Target, an ACB domain-containing protein from Streptomyces: MSVGLDNPEFAQAAENIKRLTDTPDTDTRLKLYAYFQQAIIGDASTHAPAGTLDFAAKAKWHAWNEVRGMDQSEATLKYIELAKAVLQR

Starting minibinder, 64 residues: NEEEEDDEIERRLEEALAILRRILRDARNDPEGSRSPAFDFWVETIADAISQLEEILRRRRAAQ

Folding the sequences together gives this model.
């Protein structure tokens, strides 16, 4: 169920992202967000947030929805991989 | 059986929620971390995951 949190590398990757000295660009932040949610939760809700002008919430949902169907263990590894790439920039 | 599987799923969800809540609480009490330019987006990511897990648990318990 909660495959991401069972992986200590995932937890460490999240901690490392918190401590970044430079914020990643918006596309990279959305990918980190999407892989994190997919690793912890699984698929995004079936429908995008409706009836709201919260464009940030819509962008987050769309990013998460783009990885729909990725299993939680793969999303865990993708998060770790992207976090390492960001840390090495 | 299904009942035992549902109990295990709920237990795992509660465990994940407890871990994420502790991580967020510790981050808010960490003066060095809060100075990071990535802090707000990181908090947002964790907080959203907590909200999603809370909603899943609410739905499962309402169905009982």
């Amino acid at each position: 169920m909660s495959v991401g949190l069972d992986n200590p590398e995932f937890a460490q990757a999240a901690e490392n992202i918190k401590r970044l000295t430079d914020t990643p660009d918006t596309d990279t932040r959305l990918k980190l967000y999407a892989y994190f949610q997919q690793a912890i939760i699984g698929d995004a809700s079936t429908h995008a947030p409706a009836g709201t002008l919260d464009f940030a919430a819509k962008a987050k949902w769309h990013a998460w929805n783009e990885v729909r169907g990725m299993d939680q263990s793969e999303a865990t590894l993708k998060y770790i991989e992207l976090a390492k790439a960001v840390l090495q920039r | 059986n299904e009942e035992e599987e549902d109990d295990e799923i709920e237990r795992r969800l509660e465990e994940a929620l407890a871990i994420l809540r502790r991580i967020l609480r510790d981050a808010r009490n960490d003066p060095e971390g809060s100075r990071s330019p990535a802090f707000d987006f990181w908090v947002e990511t964790i907080a959203d995951a907590i909200s999603q897990l809370e909603e899943i648990l609410r739905r499962r318990r309402a169905a009982q």

The site was a mostly helical face of the target, running from Ala14 through the Leu20–Thr23 loop to Tyr33, Phe36 and Ile41, with Lys60 and Trp64 alongside. The binder met it chiefly through its third helix and the preceding loop. All structures and binding outcomes here were computed, and none was measured in the lab.

Each mutant was made from the baseline, the best design up to that point, and compared with it. Its replacements were carried forward only if it became the baseline. Replaced residues are always the binder's, and the partners they touch are the target's.

The first mutant changed glutamate 44 to glutamine and isoleucine 56 to tyrosine. Glu44 had formed a salt bridge with Lys60, while Ile56 only grazed Ile41. These replacements were predicted to weaken binding. Tyr56 reached Met1, but the neutral Gln44 hardly met Lys60, which may explain the loss.

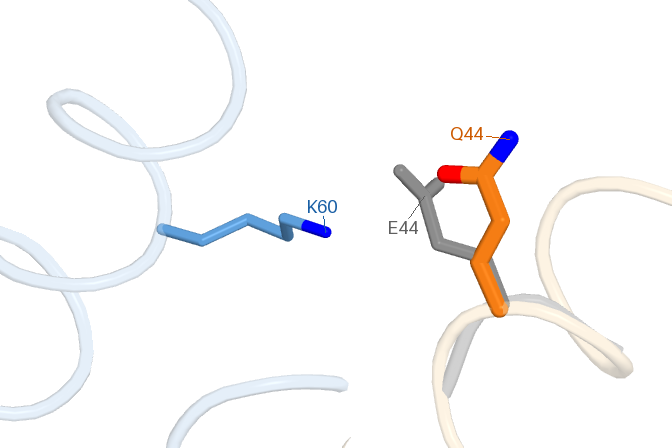
Glutamate 44 to glutamine beside target Lys60, with the old side chain gray, the new one orange and the target blue. Each close-up shows one of several predicted models, with close polar atoms joined by dashes; only those that persist from model to model count as bonds in the text.

Proline 37 to alanine came with glutamate 44 to threonine. Pro37 had lain along the target's Leu20–Thr23 loop, and Glu44 against Lys60. The change seemed to do nothing to predicted binding. Ala37 touched only Thr23. Thr44 stayed against Lys60 without a salt bridge, suggesting that contact there could suffice without charge.

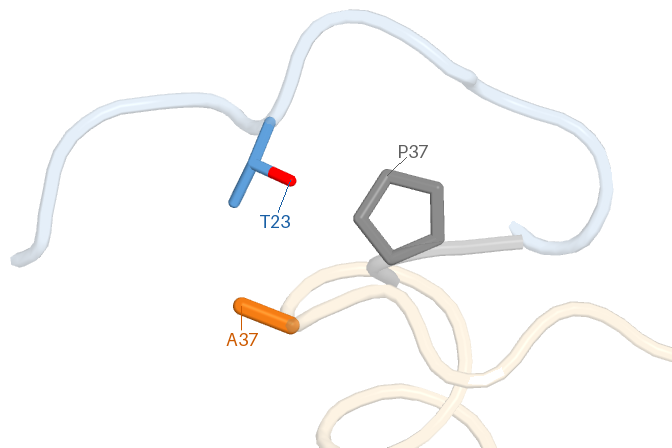
Proline 37 to alanine near target Thr23, with the old binder laid onto the new pose.

Another mutant took tryptophan 42 to tyrosine and alanine 49 to leucine. Trp42 had touched Ala14, Ile17 and Lys18 and hydrogen-bonded to the Ala14 backbone, while Ala49 sat against Phe36. Predicted binding was much weaker. Tyr42 lost Ile17 and the hydrogen bond. Leu49 reached Phe36, Gln37, Ile40 and Ile41, possibly crowding a spot where the helices lay close.

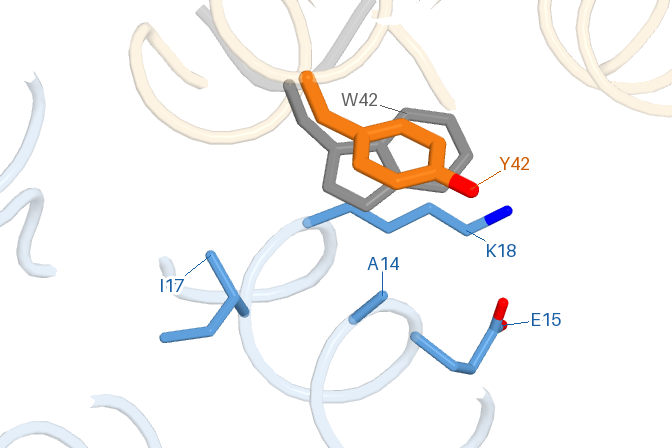
Tryptophan 42 to tyrosine among target Ala14, Glu15, Ile17 and Lys18.

Glutamate 44 to glutamine returned with alanine 49 to valine, altering the partners of Lys60 and Phe36. With these, the binder's modelled engagement was impaired. Gln44 again drew away from Lys60. Val49 touched the same residues as leucine had, and the binder's Leu53 lost Ile41, hinting that branched bulk wedged the helices apart. Either replacement could have been responsible.

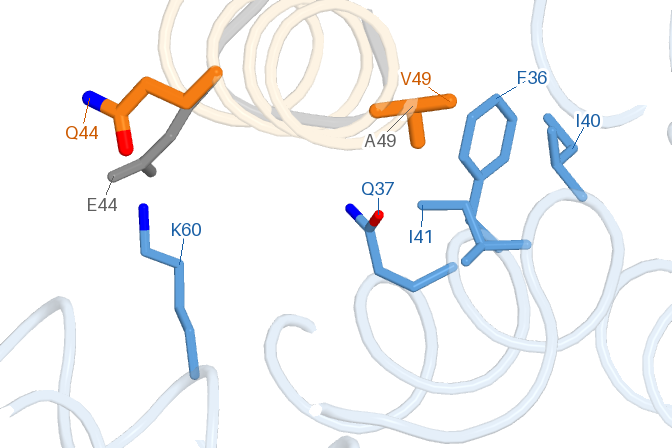
Alanine 49 to valine and glutamate 44 to glutamine, with target Phe36, Gln37, Ile40, Ile41 and Lys60.

Phenylalanine 39 to asparagine was paired with phenylalanine 41 to histidine. Phe39 had rested on Lys18, and Phe41 among Ile17, Arg29 and Leu32. The binder showed a large loss in computed affinity relative to the baseline. Asn39 made a backbone-to-backbone hydrogen bond with Lys18, and His41 kept only Arg29. Polar side chains probably suited these largely nonpolar contacts poorly.

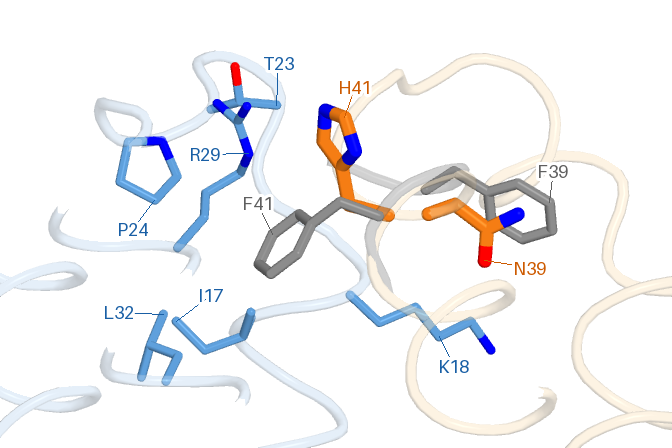
Phenylalanine 41 to histidine and phenylalanine 39 to asparagine, with target Ile17, Lys18, Arg29 and Leu32.

Proline 37 to serine and tryptophan 42 to tyrosine changed the residues facing the target's Leu20–Thr23 loop and its Ala14, Ile17 and Lys18. The pair was predicted to leave binding about as it was. Ser37 touched Thr23, and Tyr42 kept Ala14 and Lys18. Since tyrosine was tolerated here, Leu49 became the likelier cause of the earlier large drop.

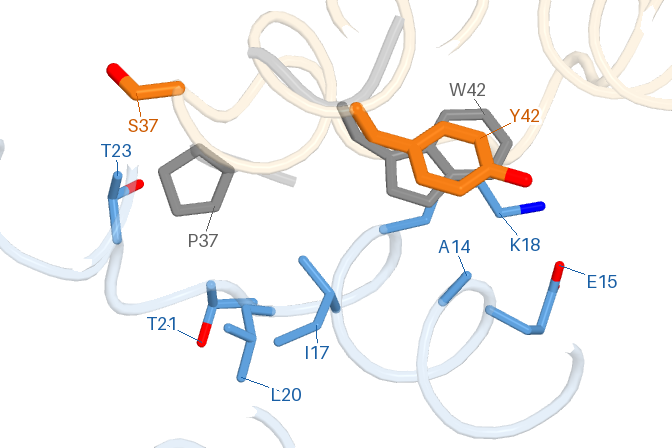
Tryptophan 42 to tyrosine and proline 37 to serine, with target Ala14, Ile17, Lys18 and Thr23.

Aspartate 30 to glutamine accompanied glutamine 52 to phenylalanine. Asp30 had formed a salt bridge with Lys18, and Gln52 had touched Ile41 and Trp64. The change appeared to make little difference in the prediction. Gln30 only brushed Lys18, while Phe52 kept the old partners and added Gln37. Either both were minor effects or they offset each other.

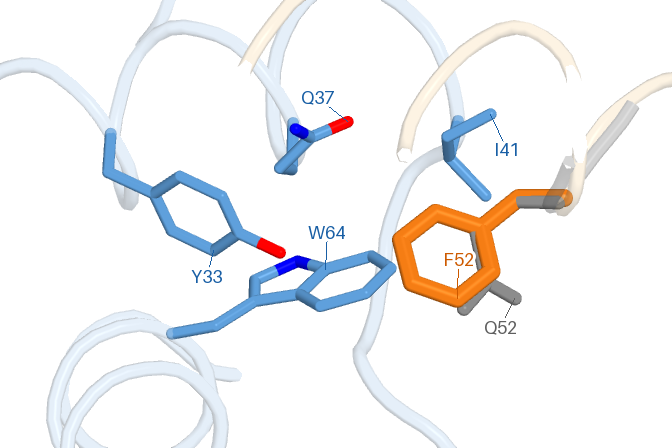
Glutamine 52 to phenylalanine among target Tyr33, Gln37, Ile41 and Trp64.

Next came alanine 27 to lysine and phenylalanine 41 to tyrosine. Ala27 had scarcely reached Lys18, whereas Phe41 had contacted Ile17, Arg29 and Leu32. Modelled binding was far weaker. Lys27 found no lasting partner. Tyr41 lay against Arg29 and hydrogen-bonded to its backbone but, like histidine, lost Ile17 and Leu32. The hydroxyl probably drew the ring off its hydrophobic seat, although Lys27 may also have contributed.

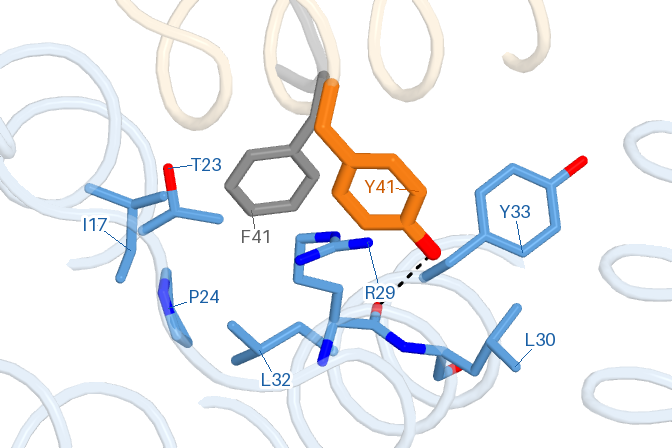
Phenylalanine 41 to tyrosine, with target Ile17, Arg29, Leu32 and Tyr33.

Arginine 12 to isoleucine was combined with serine 36 to glutamate. Arg12 had touched Met1, and Ser36 had touched Arg19 and hydrogen-bonded to the backbone of Lys18 and Leu20. The binder's engagement was predicted to be impaired. Ile12 left the interface, Glu36 met only Thr21, and the binder's Pro37 and Ala38 both lost Leu20. A carboxylate cannot donate hydrogen bonds as serine does and may have unsettled the loop.

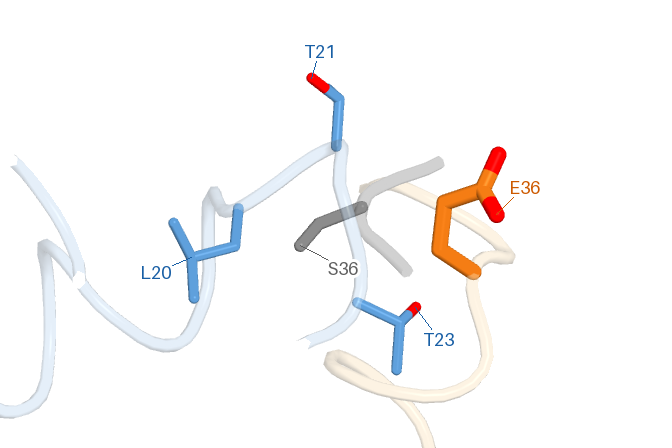
Serine 36 to glutamate near target Leu20, Thr21 and Thr23, with the old binder laid onto the new pose.

Proline 37 to tyrosine and isoleucine 56 to leucine altered one residue along the Leu20–Thr23 loop and another at the fringe of Ile41. Expected affinity was level with the baseline. Tyr37 touched Thr23 and Arg29, and Leu56 stayed marginal. Position 37 had now accepted small, polar and aromatic side chains, which suggested open space around it.

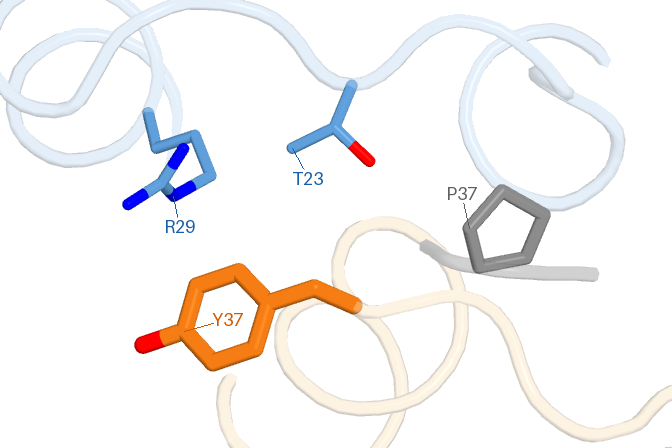
Proline 37 to tyrosine near target Thr23 and Arg29, with the old binder laid onto the new pose.

Alanine 16 to tyrosine came with tryptophan 42 to phenylalanine. Ala16 had grazed Ser2 and Leu5, while Trp42 had met Ala14, Ile17 and Lys18. The replacements left predicted binding essentially unchanged. Tyr16 touched Leu5, Asp6 and Ile40 and hydrogen-bonded to Asp6 and the Val3 backbone, with no net benefit. Phe42 kept Ala14 and Lys18, so a smaller aromatic ring again seemed adequate.

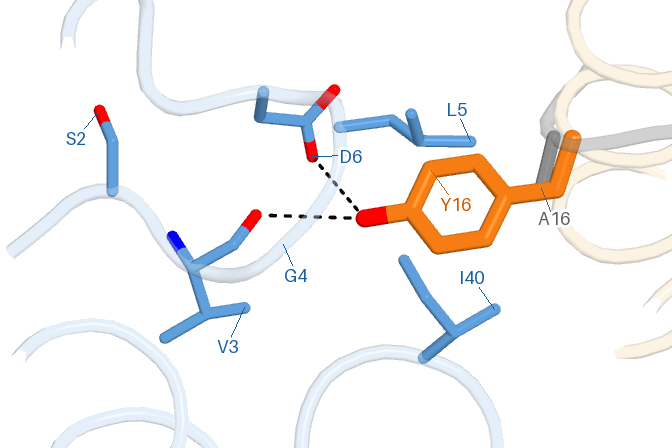
Alanine 16 to tyrosine, with target Ser2, Val3, Leu5, Asp6 and Ile40.

Glutamate 15 to arginine and aspartate 26 to glutamate replaced first-helix residues that had no consistent contact with the target. The change seemed to help predicted binding, and this mutant became the baseline. Arg15 formed a salt bridge with Asp6, and the binder's Leu20 gained Phe36, while Glu26 stayed clear. Reversing the charge near an acidic residue was a plausible cause, though it was not tested alone.

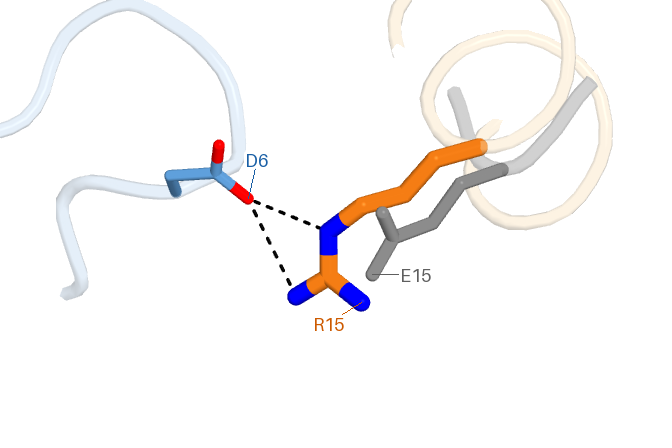
Glutamate 15 to arginine beside target Asp6.

On that baseline, isoleucine 23 to methionine joined phenylalanine 39 to tyrosine. Ile23 had no regular partner, and Phe39 had rested on Lys18. Computed binding was about the same. Met23 skimmed Leu5 and Ala14. Tyr39 loosened from Lys18 while the binder's Asp30 paired with that lysine, perhaps compensating.

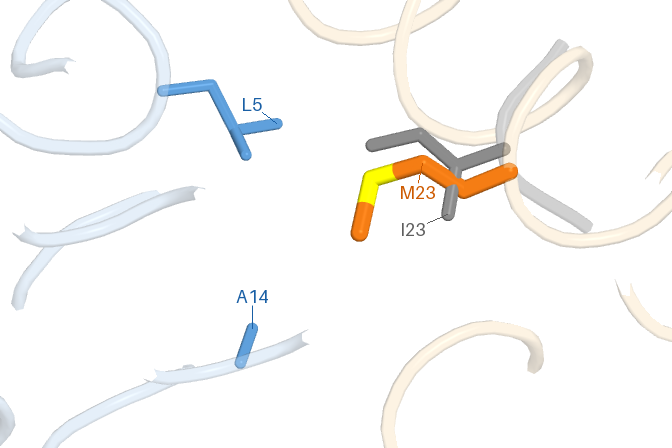
Isoleucine 23 to methionine near target Leu5 and Ala14.

Arginine 15 to valine was tried with alanine 38 to glutamine. Arg15 had paired with Asp6, and Ala38 had touched Leu20. Engagement was preserved in the model. Val15 lost the salt bridge, while Gln38 hydrogen-bonded to the Ile17 backbone and touched Leu20, Thr23 and Pro24. Gln38 may have covered the loss, or removing Glu15 may have mattered more than adding arginine.

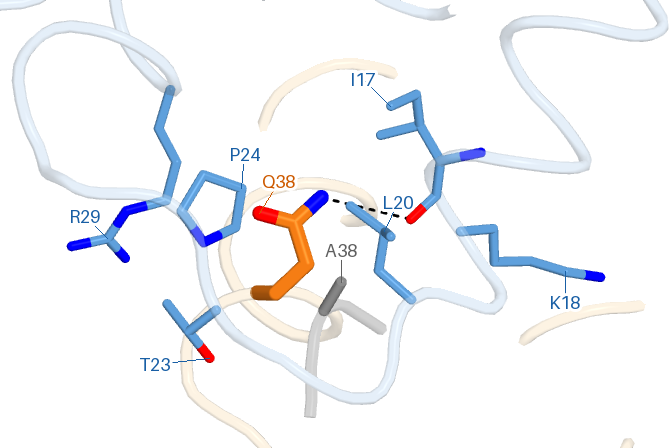
Alanine 38 to glutamine, with target Ile17, Leu20, Thr23 and Pro24.

Glutamate 44 to aspartate and isoleucine 46 to leucine changed the residues against Lys60 and Phe36, respectively. The binder matched the baseline in predicted affinity. Asp44 kept the salt bridge and Leu46 kept Phe36, so retaining the chemistry apparently mattered more than exact shape.

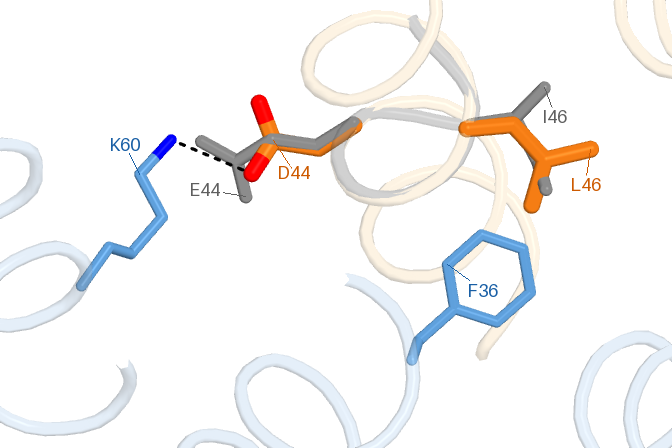
Glutamate 44 to aspartate and isoleucine 46 to leucine, with target Lys60 and Phe36.

Glutamate 32 to aspartate came with aspartate 48 to leucine. Glu32 had been off the interface, while Asp48 had hydrogen-bonded to Tyr33 and formed a salt bridge with Lys60. The pair was predicted to weaken binding sharply. Asp32 remained out of contact. Leu48 touched both partners but could make neither bond, and the binder's Thr45 lost its backbone hydrogen bond to Gln37. Leaving these polar groups against a hydrocarbon was the likely cost.

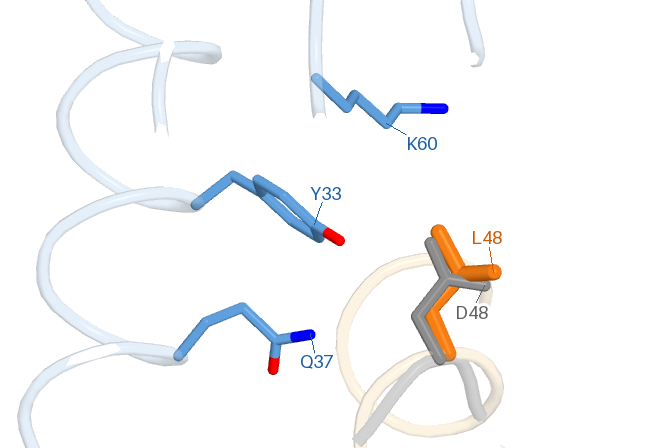
Aspartate 48 to leucine among target Tyr33, Gln37 and Lys60.

Serine 36 to methionine was paired with valine 43 to alanine. Ser36 had touched Arg19 and bonded to the backbone of Lys18 and Leu20, while Val43 had no stable contact. The change appeared to help modelled binding, and this mutant became the baseline. Met36 gave up the hydrogen bonds and lay against Arg19 and Thr21. Unlike glutamate, it kept Arg19, and its uncharged chain may have suited that surface better. Ala43 made no contact, but could have acted through the binder's fold.

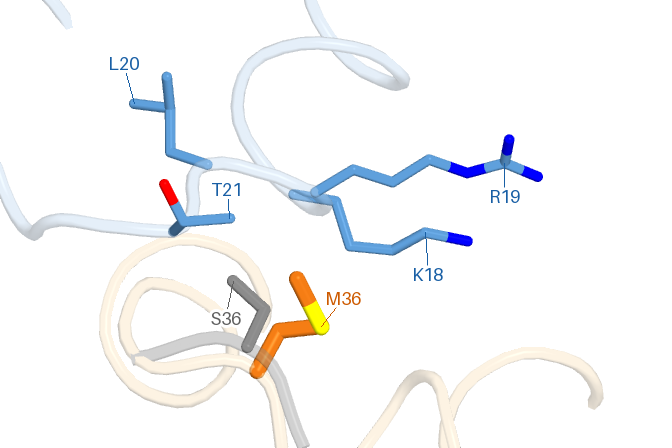
Serine 36 to methionine, with target Lys18, Arg19, Leu20 and Thr21.

Glutamate 8 to arginine and glycine 33 to isoleucine replaced residues that had stayed clear of the target. Predicted binding was much the same. Arg8 remained unengaged. Ile33 reached Lys18 and Arg19 as the binder's Phe39 lost Lys18, possibly trading one contact for another.

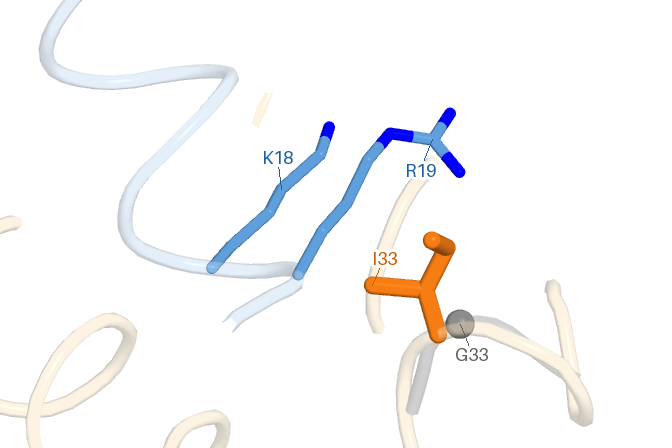
Glycine 33 to isoleucine beside target Lys18 and Arg19.

The best design overall carried glutamate 15 to arginine, aspartate 26 to glutamate, serine 36 to methionine and valine 43 to alanine. It was predicted to bind better than the start, with a confidently modelled interface.

Final sequence: NEEEEDDEIERRLERALAILRRILREARNDPEGSRMPAFDFWAETIADAISQLEEILRRRRAAQ

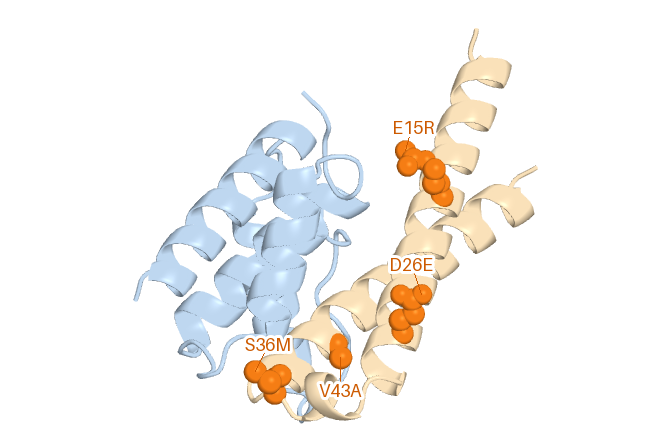
The final complex, with the target pale blue, the binder pale orange and side chains that differ from the start as orange spheres.

The predictions favored an interface carried by the binder's third helix, although replacements always came in pairs, so each assignment was an inference. Phenylalanine suited position 41, against the target's Ile17, Arg29 and Leu32, and aspartate suited position 48, between its Tyr33 and Lys60. Position 42 accepted tryptophan, tyrosine or phenylalanine. Near the target's Phe36, the models favored alanine at 49 and an aliphatic side chain at 46. Position 44 did well with an acid or threonine in contact with Lys60. At the edges, they favored methionine at 36 and arginine or valine over glutamate at 15, while position 37 was permissive. The choices to avoid, by these predictions, were a polar ring at 41, leucine at 48, branched bulk at 49, glutamine at 44 and glutamate at 36.